A nanobody against a PEP-utilising enzyme mobile domain

The starting design was a 125-residue nanobody that sat on a largely helical patch of its target, using all three CDR loops and part of its framework. The target was a PEP-utilising enzyme mobile domain-containing protein from Bacteria candidate phyla. All structures and binding effects described here were computed, not measured in a laboratory.

Target sequence: MQQIKGFAGSQGSVTDIARVLLDINEIGKFEAGNILVTVSTSPQWTPIMRLASAIVTDIGGSLSHAAIVSREFGIPAVVGTKKATKTIKDGQKITVDGSKGIVYLS

Starting nanobody, numbered sequentially along the chain: EVQLVESGGGLVQPGGSLRLSCAASGFTSNDNYDAWFRQAPGKEREGVSGIDTEIGFIYYADSVKGRFTISSDNAKNTVYLQMNSLRPEDTAVYYCARIAEVGTVGGRPRYGLYWGKGTLVTVSS

The binder's Tyr33 and Ile99 lay against the target's Pro47, while its Asp31 and Tyr111 met the target's Arg50. In CDR2, Phe57 touched target Gln44, and Tyr59 touched target Ile24 and Asn25. Framework residues Phe37 and Trp115 covered target Gly28.

The first candidate changed isoleucine 99 to leucine in CDR3, where isoleucine touched target Pro47 and Leu51. The edit was predicted to destabilize the complex and was dropped. No reliable pose emerged, suggesting that side-chain shape mattered here, since the two residues are equal in size.

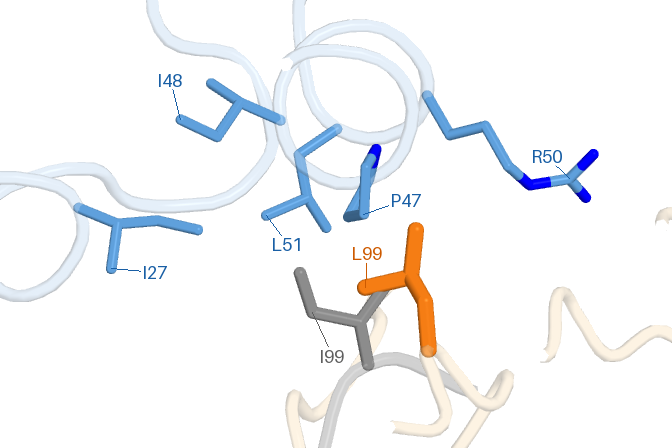
Isoleucine 99 (gray) to leucine (orange), with target Pro47, Ile48 and Leu51 in blue. In every panel, a dashed line is a polar contact in that particular model; the description keeps to bonds found in a majority of the models.

The next candidate changed phenylalanine 57, which rested on target Gln44, to leucine. The complex was predicted to form more readily, and this became the running best. Leucine still touched Gln44, while the binder's Asp31 lost its salt bridge to target Arg50, so the contacts did not explain the gain.

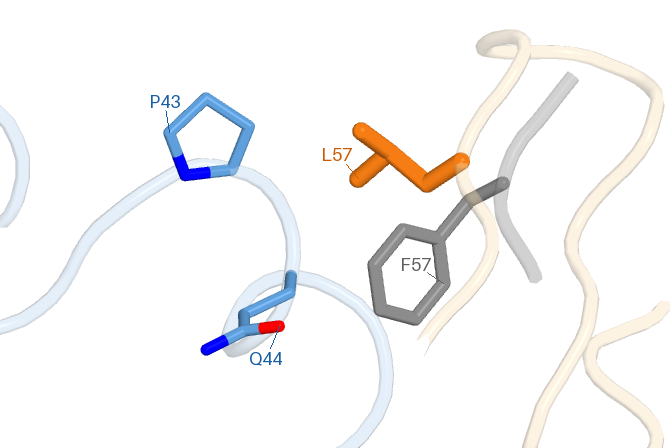
Phenylalanine 57 to leucine, beside target Pro43 and Gln44.

Three edits then came together: aspartate 52 to tyrosine, leucine 57 back to phenylalanine, and tyrosine 111 to tryptophan. Asp52 had no steady partner, Leu57 touched target Gln44, and Tyr111 both leaned on and hydrogen-bonded to target Arg50. Predicted affinity rose, making this the running best.

Tyr52 now covered target Pro47, Phe57 reached target Ile24 and Gln44, and Trp111 lay against Arg50. Elsewhere the Asp31 salt bridge returned, Tyr33 gained target Ile27 and Ile55 gained target Pro43, while the binder's Arg108 and Leu113 lost contacts. Aromatic rings pack well against proline and arginine, which may account for the gain, though no edit was isolated.

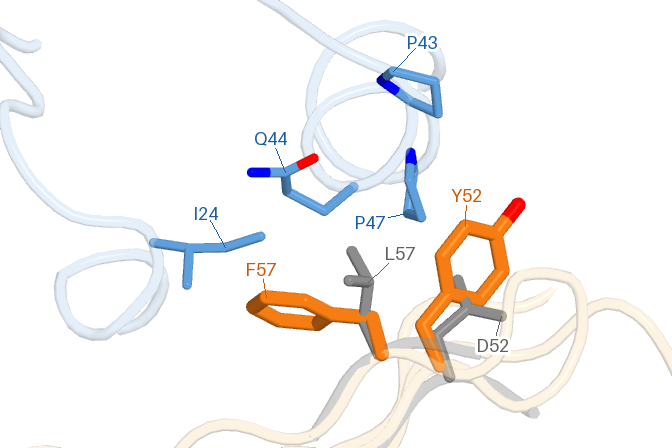
Leucine 57 to phenylalanine and aspartate 52 to tyrosine near target Ile24, Gln44 and Pro47, with the old binder laid onto the new pose.

Isoleucine 99, by now touching target Pro47, Ile48 and Leu51, was changed to phenylalanine. Set against the running best, the variant was predicted to be a far weaker binder. It could not be placed with confidence, perhaps because the ring was too bulky for this hydrophobic spot.

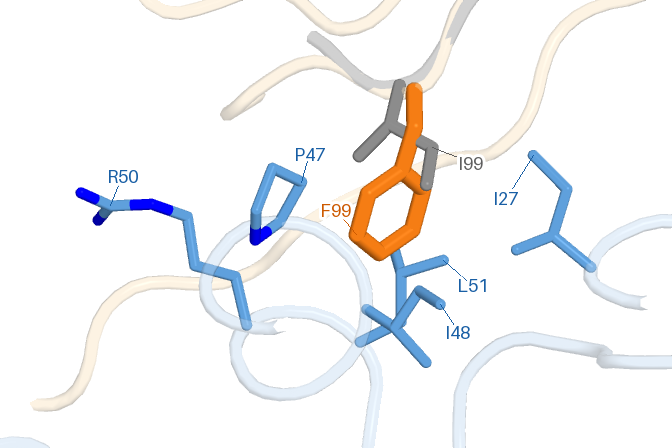
Isoleucine 99 to phenylalanine, laid onto the earlier pose beside target Pro47, Ile48 and Leu51.

Aspartate 31, the CDR1 residue salt-bridged to target Arg50, was changed to asparagine. Predicted affinity was roughly maintained, and the edit was not kept. Asparagine only grazed Arg50, which suggested that the salt bridge contributed little.

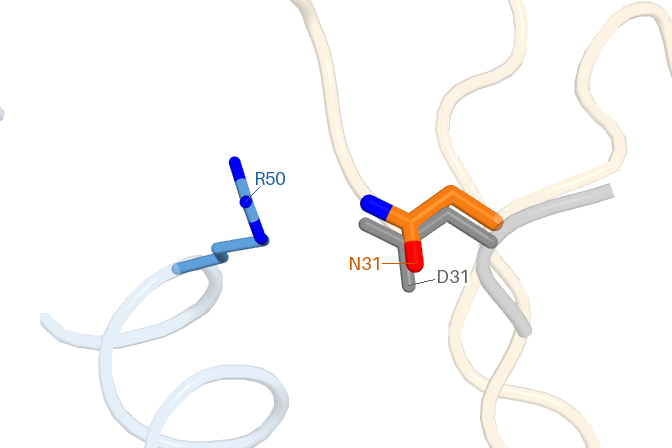
Aspartate 31 to asparagine, beside target Arg50.

Tyrosine 59 to glutamate replaced a ring that touched target Ile24 and hydrogen-bonded to target Asn25. Per the model, recognition probably stayed intact, and the running best stood. Glutamate sat near the like charge of target Asp23 without evident cost, so this position appeared tolerant.

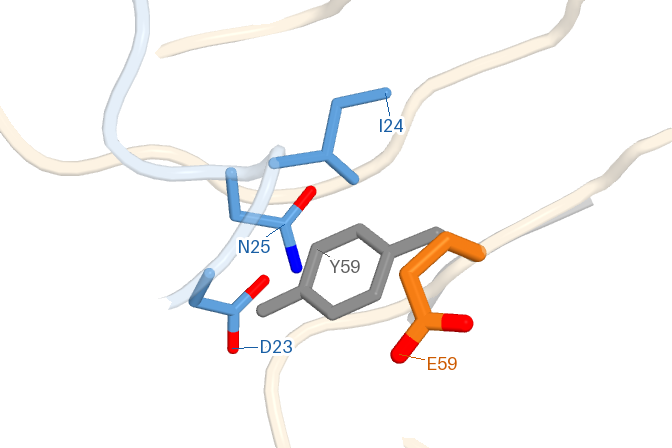
Tyrosine 59 to glutamate, beside target Asp23, Ile24 and Asn25.

Another candidate combined alanine 35 to valine, tyrosine 52 to tryptophan and tryptophan 111 to arginine. Ala35 had skimmed target Ile27, while Tyr52 and Trp111 lay on target Pro47 and Arg50. The edits were predicted to destabilize the complex greatly and were dropped. No dependable pose was found. Repulsion between the new arginine and Arg50 was one possible cause, and crowding at the other two positions was another.

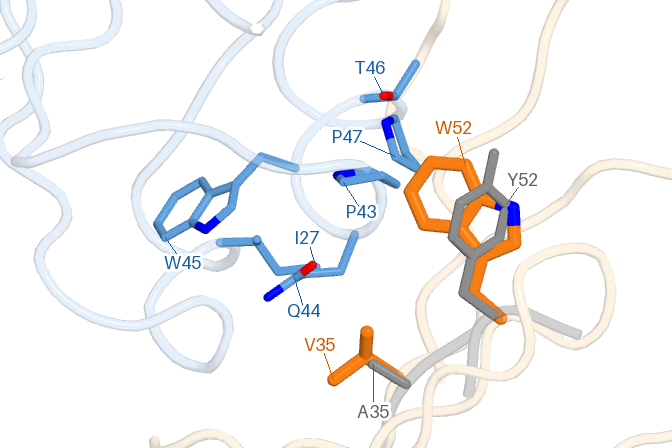
Tyrosine 52 to tryptophan and alanine 35 to valine, laid onto the earlier pose near target Ile27 and Pro47.

Alanine 35 to valine was next paired with glycine 112 to isoleucine in CDR3. The old residues only brushed target Ile27 and Leu51, respectively. The complex was predicted to form far less readily, and neither edit was kept. Val35 pressed on Ile27 and the binder's Leu113 regained Leu51, but Ile112 hardly reached the target and Tyr59 lost its hydrogen bond. The added bulk may have strained the binder, since glycine allows loop shapes that isoleucine resists.

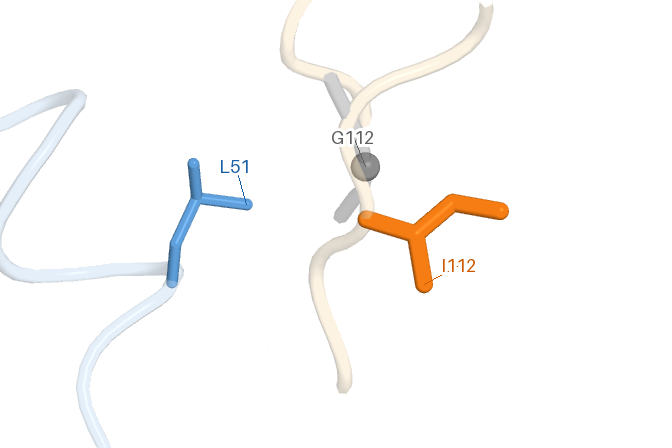
Glycine 112 to isoleucine, beside target Leu51.

A CDR2 candidate changed isoleucine 55 to glutamine, phenylalanine 57 to leucine and tyrosine 59 to threonine. Together the old residues covered target Pro43, Gln44, Ile24 and Asn25. Predicted affinity sank below the running best. Leu57 and Thr59 still touched the target and hydrogen bonds appeared elsewhere, but Gln55 found no steady partner, Tyr33 lost target Ile27 and Ile99 lost target Ile48. The lost hydrophobic packing may have outweighed the polar gains.

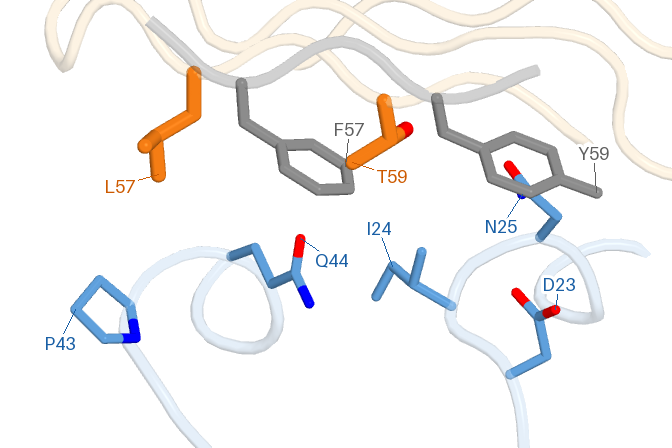
Tyrosine 59 to threonine and phenylalanine 57 to leucine, near target Ile24, Pro43 and Gln44.

Glycine 112, at the edge of contact with target Leu51, was changed to lysine. The variant was predicted to bind about as well as the running best and was not carried forward. Lysine likewise made little contact, and Ile99 lost target Ile48. Glycine therefore did not seem essential here.

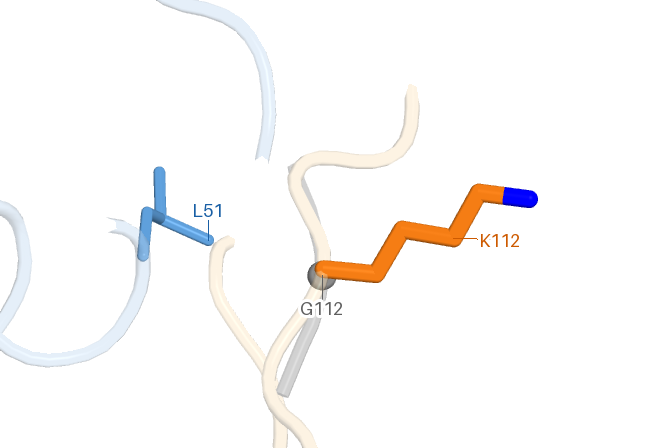
Glycine 112 to lysine, beside target Leu51.

The CDR2 residues covering target Pro43, Gln44, Ile24 and Asn25 were edited again: isoleucine 55 to leucine, phenylalanine 57 to tryptophan and tyrosine 59 to serine. Computed affinity decreased, and the edits were dropped. Trp57 settled on Pro43 and Tyr52 gained a hydrogen bond to target Arg50, but Leu55 and Ser59 scarcely reached the target. Thinner packing along this loop was a likely cause.

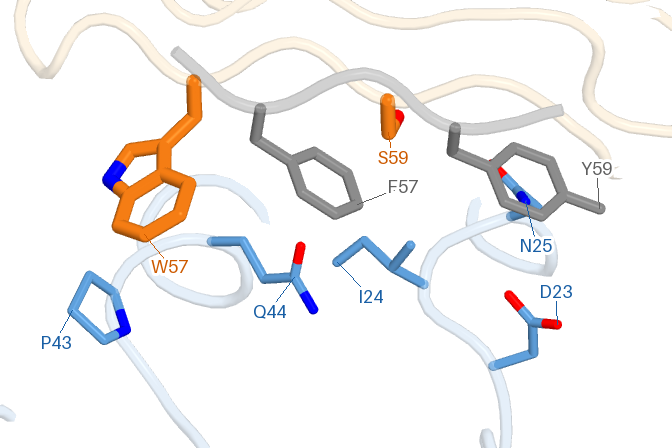
Tyrosine 59 to serine and phenylalanine 57 to tryptophan, near target Asn25, Pro43 and Gln44.

Glutamate 54 to alanine came with tyrosine 59 to methionine. Glu54 had no steady partner, while Tyr59 touched target Ile24 and Asn25. Per the model, the pair probably enhanced recognition, and it became the running best. Ala54 also lacked a steady partner, and Met59 lay on Asn25 without the hydrogen bond. These contacts did not explain the gain, and neither edit could be credited alone.

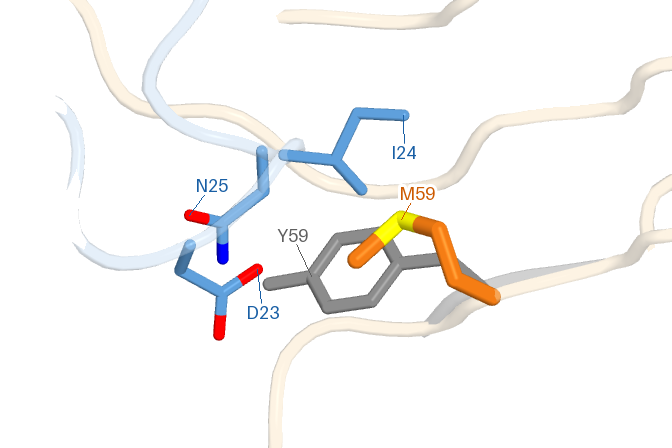
Tyrosine 59 to methionine, beside target Asp23, Ile24 and Asn25.

The next edits were aspartate 31 to arginine, phenylalanine 57 to tyrosine and isoleucine 99 to arginine. Asp31 had paired with target Arg50, Phe57 had touched target Ile24 and Gln44, and Ile99 had met target Pro47, Ile48 and Leu51. The predicted outcome was a greatly destabilized complex, and the set was dropped. No reliable pose remained, plausibly because one arginine faced a like charge and the other a hydrophobic patch.

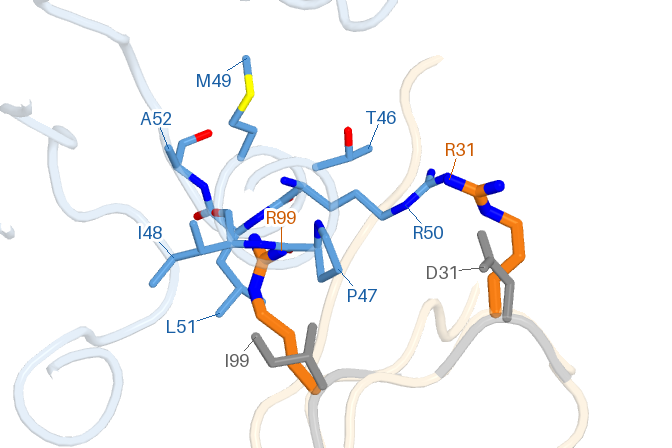
Isoleucine 99 and aspartate 31 each to arginine, laid onto the earlier pose near target Pro47, Arg50 and Leu51.

Isoleucine 99 to leucine was then tried on the current running best, where isoleucine touched target Pro47, Ile48 and Leu51. The complex was predicted to form far less readily, so isoleucine stayed. Leucine touched the same residues, leaving the loss unexplained by contacts. Isoleucine's branch close to the backbone may have fitted better or steadied CDR3.

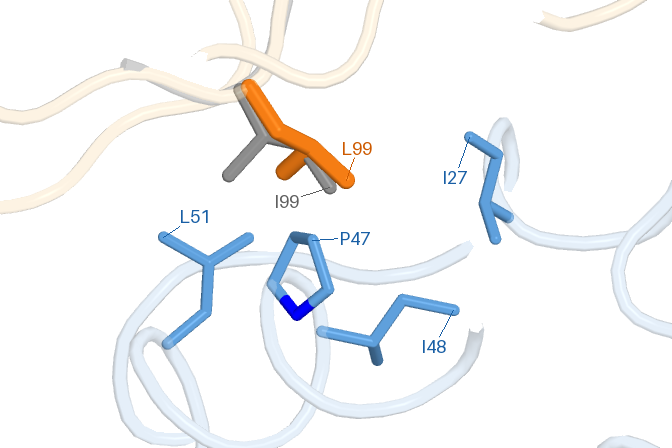
Isoleucine 99 to leucine, beside target Ile27, Pro47, Ile48 and Leu51.

Isoleucine 55 to phenylalanine was combined with isoleucine 99 to leucine. Ile55 had rested on target Pro43 and Gln44, and Ile99 on the patch around target Pro47. Predicted affinity sank far below the running best. The pose was uncertain, and the leucine edit could have sufficed for the loss, given its effect alone.

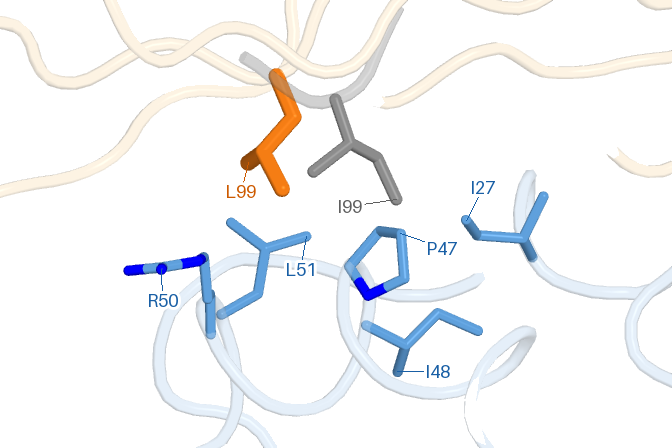
Isoleucine 99 to leucine, near target Pro47, Arg50 and Leu51.

Tyrosine 52, which covered target Pro47, was changed to lysine. The variant was predicted to be a much weaker binder than the running best. It had no trustworthy pose, probably because a flexible, charged chain could not replace a flat ring against proline.

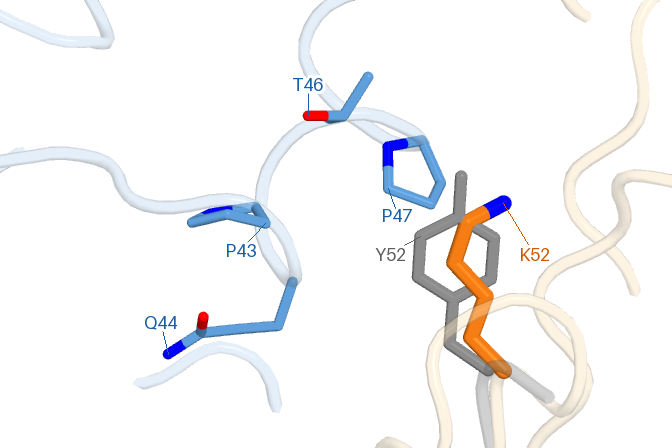
Tyrosine 52 to lysine, laid onto the earlier pose beside target Pro43 and Pro47.

Another candidate changed phenylalanine 57 to methionine, isoleucine 99 to methionine and arginine 108 to tyrosine. Phe57 had touched target Ile24 and Gln44, Ile99 had met the patch around target Pro47, and Arg108 had no steady partner. Computed affinity decreased sharply, and the edits were dropped. The binder could not be placed reliably. Losing Ile99 was a plausible cause, though it was not isolated.

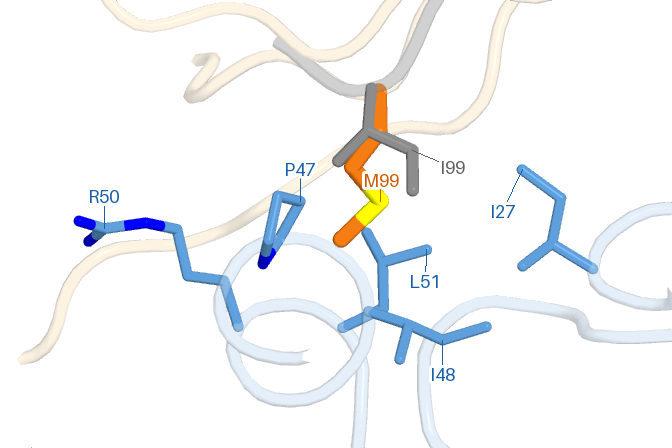
Isoleucine 99 to methionine, laid onto the earlier pose beside target Pro47, Ile48 and Leu51.

The overall best design carried aspartate 52 to tyrosine, glutamate 54 to alanine, tyrosine 59 to methionine and tyrosine 111 to tryptophan. It was predicted to bind far better than the start, with a confidently modelled interface.

Final sequence: EVQLVESGGGLVQPGGSLRLSCAASGFTSNDNYDAWFRQAPGKEREGVSGIYTAIGFIMYADSVKGRFTISSDNAKNTVYLQMNSLRPEDTAVYYCARIAEVGTVGGRPRWGLYWGKGTLVTVSS

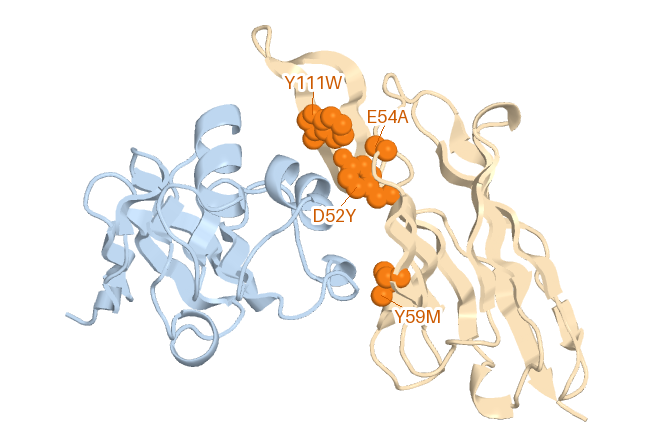
The final complex, with the target pale blue, the binder pale orange and side chains that differ from the start as orange spheres.

The predictions favored a binder that surrounded the target's Pro47 with well-fitted hydrophobic side chains: isoleucine at 99, also reaching target Ile48 and Leu51, and tyrosines at 33 and 52. Around these, the binder's Trp111 lay on target Arg50, its nonpolar Ile55 and Phe57 covered target Pro43, Gln44 and Ile24, and its unedited Phe37 and Trp115 covered the region of target Gly28. Polar contacts seemed less important, since the salt bridge at binder position 31 and the hydrogen bond at 59 could each be spared.

Above all, the predictions disfavored replacing Ile99, even with leucine, and putting lysine at 52. They also went against combinations that thinned the CDR2 packing, put valine at 35, or brought an arginine toward the target's Arg50.